# Mutational analysis of a minibinder against ribonuclease VapC

The binder covers a surface of ribonuclease VapC where helices and proline-containing loops form a hydrophobic patch with polar and charged edges. All structures and outcomes here are computational predictions, and none has been tested by experiment.

Target sequence: MTFLLDVNVLIALIDPGHVAHDDAHAWFAVVGQTAWATCPITENGVIRIVGNPKYPNSPGSPALVMEIVRKLRSLPGHSFWPDDVSLVGSGDIAPTKILTPGQVTDTYLLALAKARGGQLATFDRKLSAAAVTRGNSALHLITTSRS

Starting binder, 94 residues: DEIAPYRVTVIKDGKEYRGLIIINKKKKRVFGFFLDFEEMYFILMDLDDEDAYKISRFSNKEYGELFLKAVIEVRRRYLNGELKSDKVVLYYDY

The starting binder lays its β-strands across this patch, presenting Phe31, Phe33, Met40 and Phe42. Each step mutates the incumbent, the best design so far, and is compared with it.

## Step 1: p.Arg57Lys

The binder bearing p.Arg57Lys is predicted to stick to the target better than the incumbent. This loop residue shifts from target Ala26 to Asp22, whose negative charge plausibly suits the lysine amine. The mutation is carried forward.

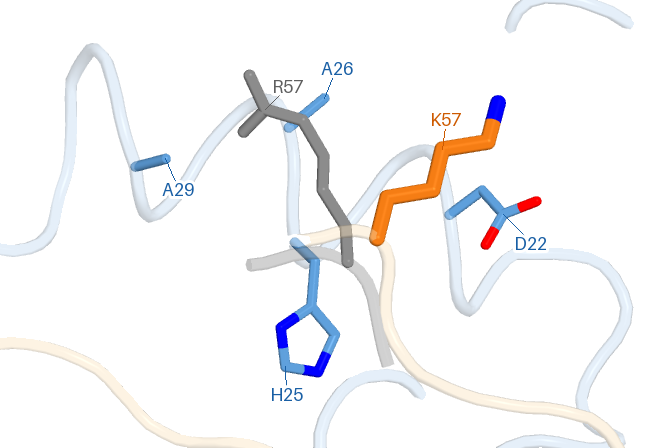
Binder p.Arg57Lys, with the old side chain gray and the new one orange, beside target Asp22, His25 and Ala26 in blue. The close-ups each come from a single predicted structure, whose polar contacts are dashed; only those that persist from model to model count as bonds in the text.

## Step 2: p.Phe42Gln and p.Ile43Val

All told, the p.Phe42Gln, p.Ile43Val variant is predicted to bind far more weakly. In strand 4, Phe42 nestles among target Leu13, Ile14, Pro16, His25 and Ile68. Glutamine hydrogen-bonds to His25 and the Leu13 backbone but abandons Pro16 and Ile68, while Val43 loses a marginal contact with Pro16. Lost hydrophobic burial is a likely cause, although the mutations are not separated. Neither is kept.

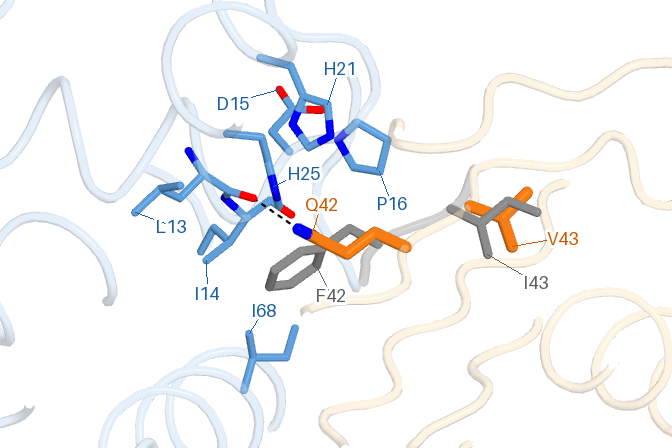
Binder p.Phe42Gln and p.Ile43Val near target Leu13, Ile14, Pro16 and His25.

## Step 3: p.Phe31Trp and p.Met40Gln

For the p.Phe31Trp, p.Met40Gln variant, the computed strength of binding shrinks. In strand 3, Trp31 keeps target Pro59 and Ile68 and adds Ile14. In strand 4, Gln40 loses target Leu13 and places an amide beside nonpolar Phe28 and Leu72. Either the bulk or the polarity could be responsible, and the incumbent stands.

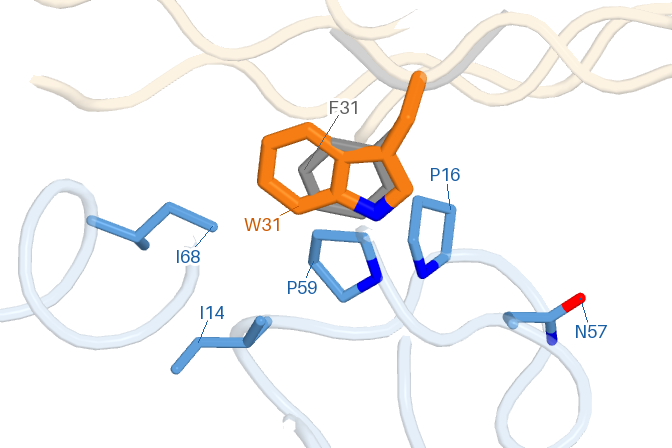
Binder p.Phe31Trp with target Ile14, Pro59 and Ile68.

## Step 4: p.Phe42Tyr

Modeling suggests that, upon p.Phe42Tyr, the binder loses much of its affinity. The ring trades target Ile68 for His21, and binder Ser56 loses both its hydrogen bond to His21 and its contact with His25. The added hydroxyl may disturb that neighboring loop in this design. Phe42 stays.

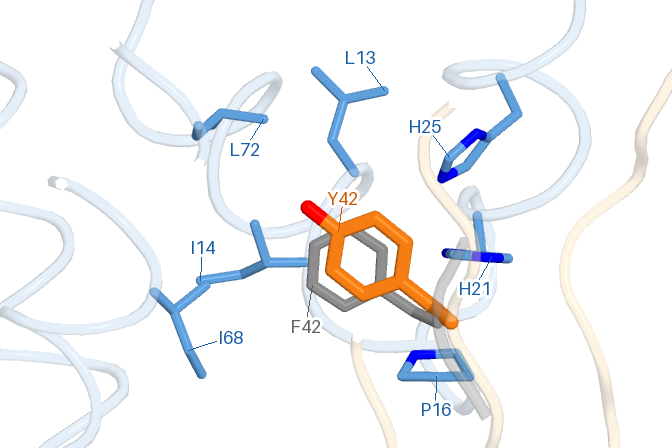
Binder p.Phe42Tyr among target Leu13, His21, His25 and Ile68.

## Step 5: p.Lys57Gly

In simulations of the complex, the p.Lys57Gly variant is predicted to bind far less favorably than the incumbent. Glycine gives up target Asp22 and only grazes His25, while binder Leu20, Phe31 and Met40 each lose a contact. Despite a new salt bridge from binder Lys54 to Asp22, a more flexible loop may seat the binder less well. Lys57 is retained.

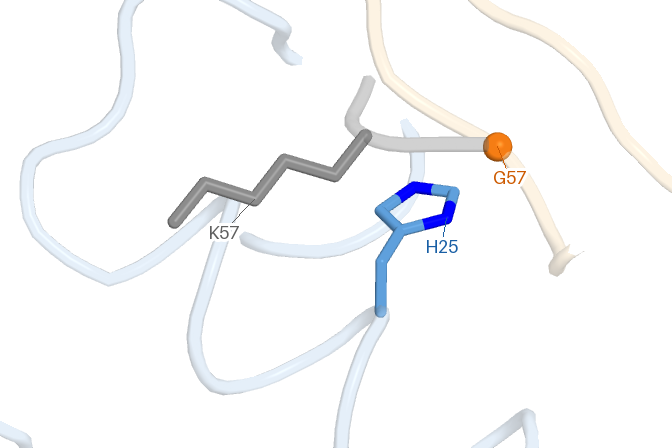
Binder p.Lys57Gly near target His25, with the old binder overlaid on the new pose.

## Step 6: p.Pro5Arg

The p.Pro5Arg variant's affinity is estimated to be far lower than the incumbent's. In strand 1, Arg5 keeps proline's contact with target Leu64 and forms a salt bridge to Glu67. However, binder Arg7 loses its own bridge to that glutamate, and Leu20 also disengages. The arginines appear to compete for one partner. Pro5 stays.

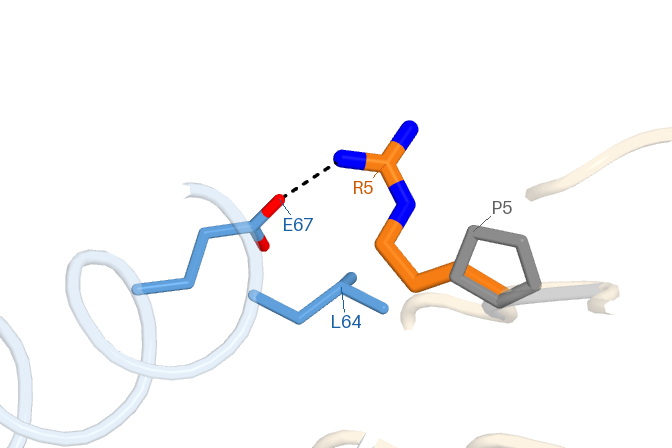
Binder p.Pro5Arg beside target Leu64 and Glu67.

## Step 7: p.Ile22Phe and p.Phe31Met

The binder bearing p.Ile22Phe and p.Phe31Met is expected to stick less well than the incumbent. In strand 2, Phe22 keeps target Leu64 and reaches Pro59, but Met31 leaves Pro59 and Ile68 for Asn57. Binder Phe33 also loses target Lys71 and Leu72, suggesting a looser fit along that helix. Both mutations are dropped.

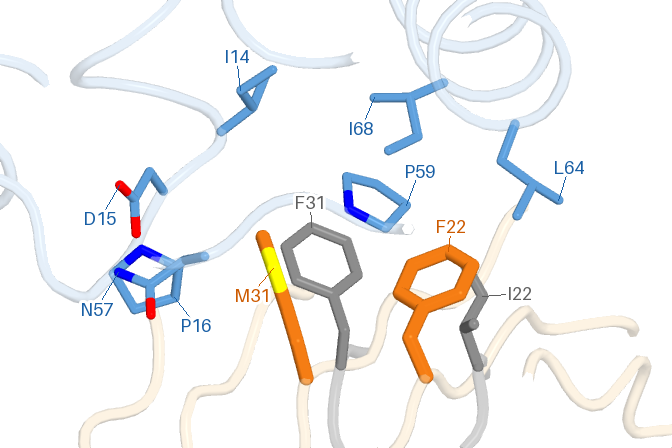
Binder p.Ile22Phe and p.Phe31Met with target Asn57, Pro59, Leu64 and Ile68.

## Step 8: p.Leu20Met, p.Met40Ala, p.Phe42Leu and p.Ser56Glu

All told, the variant combining p.Leu20Met, p.Met40Ala, p.Phe42Leu and p.Ser56Glu is predicted to bind far more weakly. Its placement on the target is too uncertain for contacts to explain the result. Previously, binder Leu20 met target Glu67, Ser56 bonded to target His21, and Met40 and Phe42 covered the hydrophobic patch. Shrinking that pair may contribute. The incumbent stands.

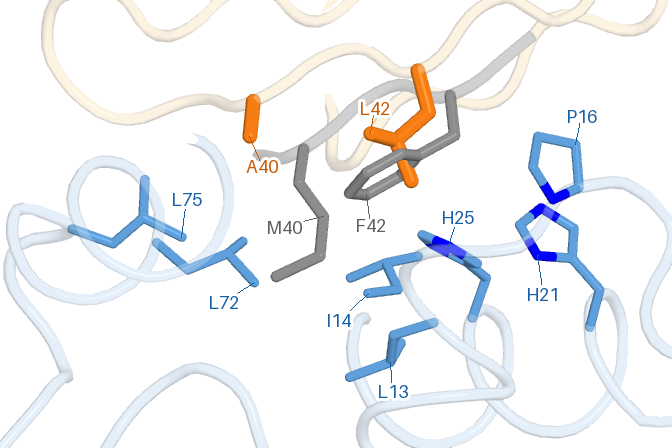
Binder p.Met40Ala and p.Phe42Leu with target Leu13, Ile14, His25 and Leu72.

## Step 9: p.Asn60Ser

For the p.Asn60Ser variant, the predicted strength of binding persists about unchanged. Neither side chain at this loop position touches the target consistently. Target Asp22 exchanges its contact with binder Lys57 for a salt bridge with Lys54, apparently an even trade. The mutation is not adopted.

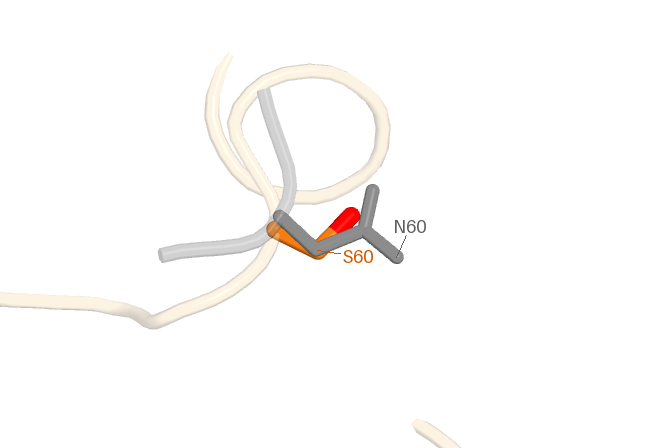
Binder p.Asn60Ser, with no target residue close enough to draw.

## Step 10: p.Phe33Thr, p.Phe37Tyr, p.Lys54Asn and p.Ser56Gly

Modeling suggests that, upon p.Phe33Thr, p.Phe37Tyr, p.Lys54Asn and p.Ser56Gly, affinity falls sharply. Phe33 lies against target Ile68, Lys71 and Leu72, whereas threonine only brushes Ile68. Gly56 forfeits the hydrogen bond to target His21. Loop residue Tyr37 remains peripheral, and Asn54 in strand 5 still meets target Pro16. The losses at positions 33 and 56 are plausible causes, though neither is isolated. Nothing is carried forward.

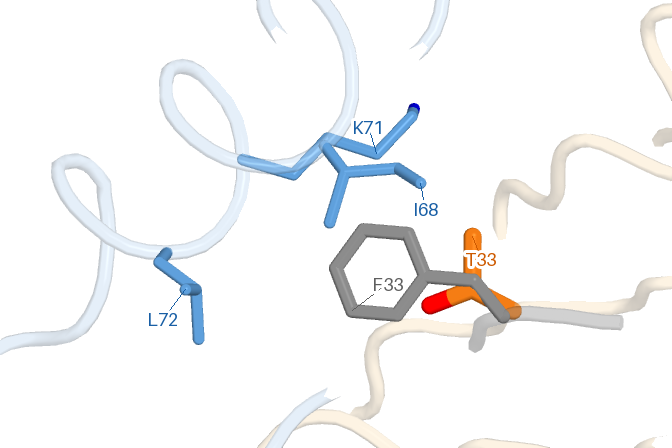
Binder p.Phe33Thr facing target Ile68, Lys71 and Leu72.

## Step 11: p.Arg18Glu, p.Phe33Gln, p.Met40Pro and p.Ser56Thr

In simulations, the variant with p.Arg18Glu, p.Phe33Gln, p.Met40Pro and p.Ser56Thr is predicted to bind more favorably than the incumbent. Gln33 loses target Leu72 but stays against Ile68 and Lys71, adding a hydrogen bond to the Ile68 backbone. Compact, nonpolar Pro40 keeps target Phe28 and Leu72 and exchanges Leu13 and His25 for Leu75. Thr56 preserves a hydroxyl and the bond to target His21. In strand 2, where arginine made no lasting contact, Glu18 brings a complementary charge just within reach of target Lys71. All four are carried forward, with their individual contributions unresolved.

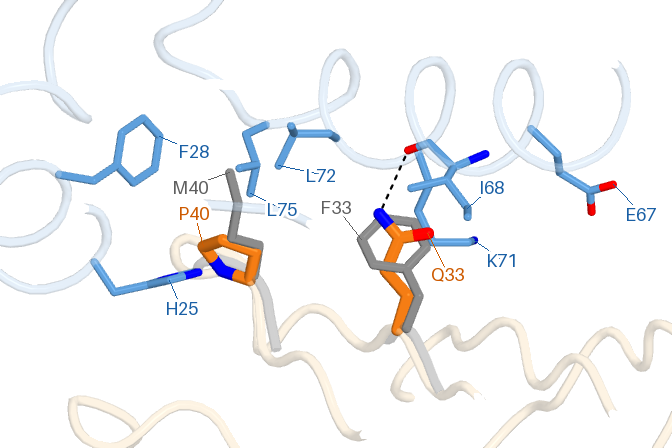
Binder p.Met40Pro and p.Phe33Gln with target Phe28, Ile68, Lys71, Leu72 and Leu75.

## Step 12: p.Phe42His

The p.Phe42His variant's affinity is estimated to be lower than the incumbent's. Histidine hydrogen-bonds to the target Leu13 backbone and keeps Ile14 and Pro16, but no longer reaches His21 or His25. As with glutamine, a polar bond seems not to repay the lost packing. Phe42 is retained.

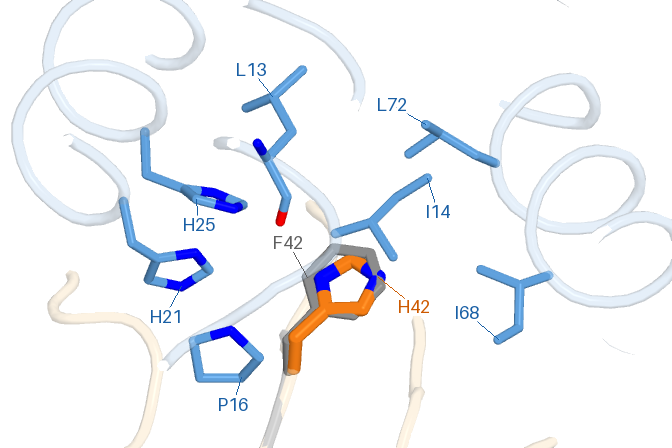
Binder p.Phe42His among target Leu13, Ile14, Pro16, His21 and His25.

## Step 13: p.Glu18Asp, p.Ile22Leu, p.Gln33Ala and p.Leu44Val

The binder bearing p.Glu18Asp, p.Ile22Leu, p.Gln33Ala and p.Leu44Val is predicted to stick far worse than the incumbent. Ala33 loses target Ile68 and Lys71, Leu22 trades target Ile68 for Pro59, and binder Pro40 slips off target Leu72 and Leu75. Asp18 still skims target Lys71, and Val44 retains target Pro16 and Asn57. Reduced coverage of the Ile68 helix probably matters. The set is discarded.

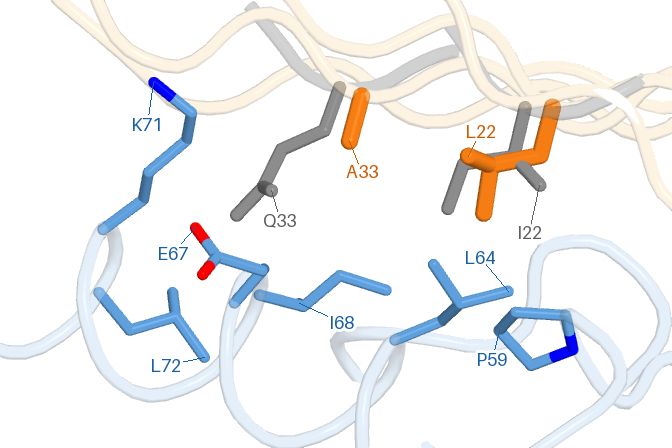
Binder p.Ile22Leu and p.Gln33Ala with target Pro59, Leu64, Ile68 and Lys71.

## Step 14: p.Phe42Tyr

All told, the p.Phe42Tyr variant of this incumbent is predicted to bind about as strongly as its parent. Tyrosine loses target Leu13 but keeps Ile14, Pro16, His21 and His25, while binder Pro40 exchanges target Leu72 and Leu75 for His25. Unlike Ser56 in step 4, binder Thr56 holds its contacts, which may explain the tolerance. Phe42 stays.

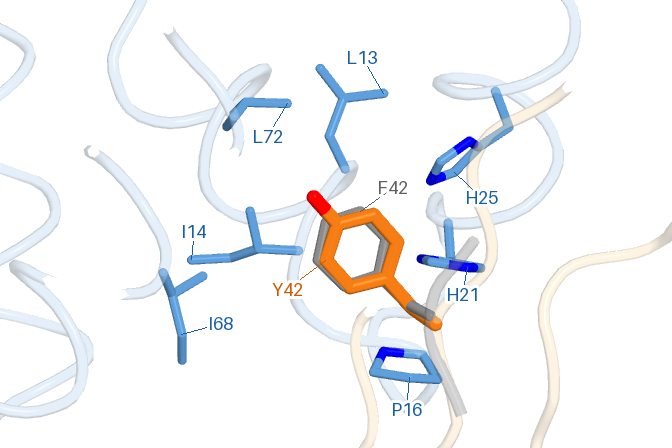
Binder p.Phe42Tyr with target Ile14, Pro16, His21 and His25.

## Step 15: p.Glu18Trp, p.Lys27Phe, p.Gln33Tyr and p.Thr56His

With p.Glu18Trp, p.Lys27Phe, p.Gln33Tyr and p.Thr56His, the computed strength of binding shrinks greatly. Trp18 rests more fully on target Lys71, but the other rings each remove hydrogen bonding: loop residue 27 to the target backbone at Pro53, Tyr55 and Pro56, residue 33 to the Ile68 backbone, and residue 56 to His21. Aromatic bulk seems a poor substitute for these polar links taken together. The incumbent stands.

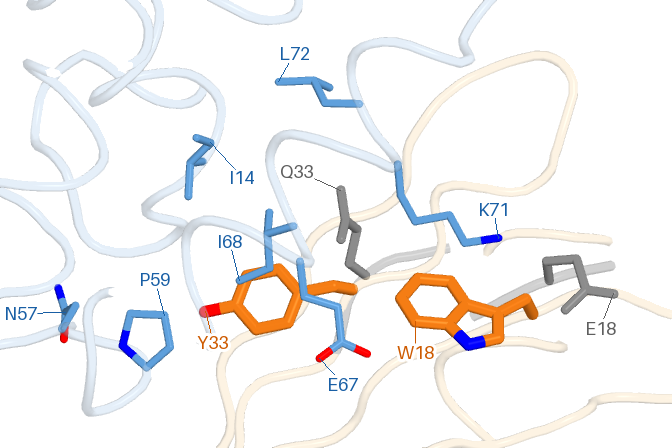
Binder p.Gln33Tyr and p.Glu18Trp near target Glu67, Ile68 and Lys71.

## Step 16: p.Glu39Leu and p.Phe58Arg

Modeling suggests that, upon p.Glu39Leu and p.Phe58Arg, the binder gains affinity. In strand 4, Glu39 makes only glancing contacts, whereas leucine settles against target Phe28, Ala29 and Gln33. Loop residue 58 leaves target Asp22 and Ala26 to lie against His25, hydrogen-bonding to its side chain and backbone. Wider hydrophobic coverage, the new bonds or both may be responsible. Both mutations are carried forward.

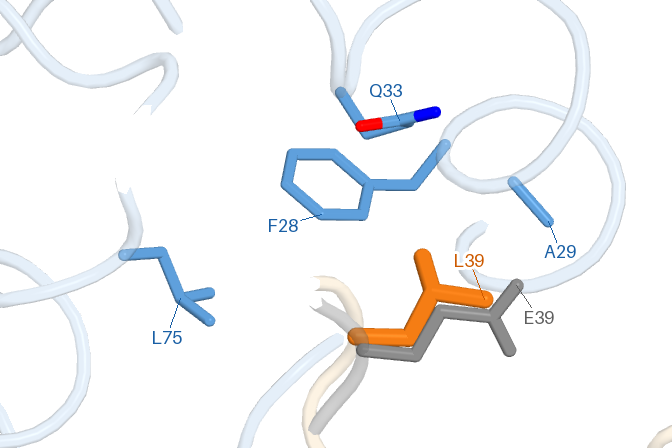
Binder p.Glu39Leu with target Phe28, Ala29, Gln33 and Leu75.

## The combined mutations

The best design overall carries p.Arg18Glu, p.Phe33Gln, p.Glu39Leu, p.Met40Pro, p.Ser56Thr, p.Arg57Lys and p.Phe58Arg, and is predicted to bind far better than the start. In its confidently modeled interface, binder Glu18 and Lys57 form salt bridges with target Lys71 and Asp22, respectively.

Final binder: DEIAPYRVTVIKDGKEYEGLIIINKKKKRVFGQFLDFELPYFILMDLDDEDAYKITKRSNKEYGELFLKAVIEVRRRYLNGELKSDKVVLYYDY

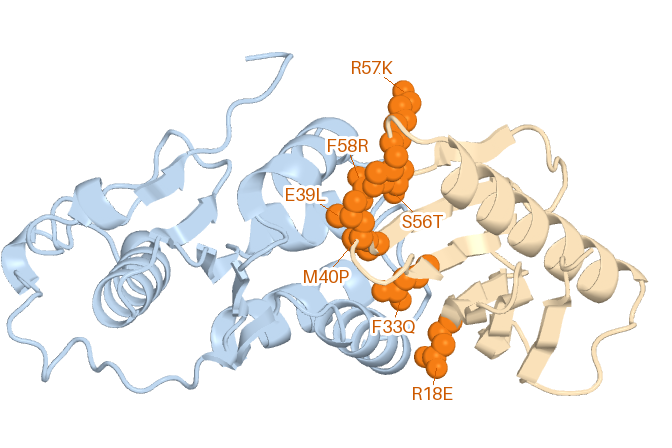
The final complex, with the target pale blue, the binder pale orange and side chains that differ from the start as orange spheres.

## What VapC wants from a binder

The predictions favor a hydrophobic center: binder Phe42 against target Leu13, Ile14 and Pro16, binder Ile22 and Phe31 against target Ile68, and binder Leu39 and Pro40 against target Phe28.

Around it, they favor polar side chains with specific partners. Binder Lys27 and Gln33 bond to the target backbone, a small hydroxyl residue at position 56 and an arginine at 58 engage target His21 and His25, and binder Arg7, Glu18 and Lys57 complement target Glu67, Lys71 and Asp22. Many of these preferences rest on grouped mutations and remain tentative.

The predictions disfavor histidine and probably glutamine at binder position 42, where tyrosine is at best neutral. They also argue against glycine at 57, a competing arginine at 5, and combinations that shorten residue 33 or replace the rim's hydrogen-bonding side chains with aromatic rings.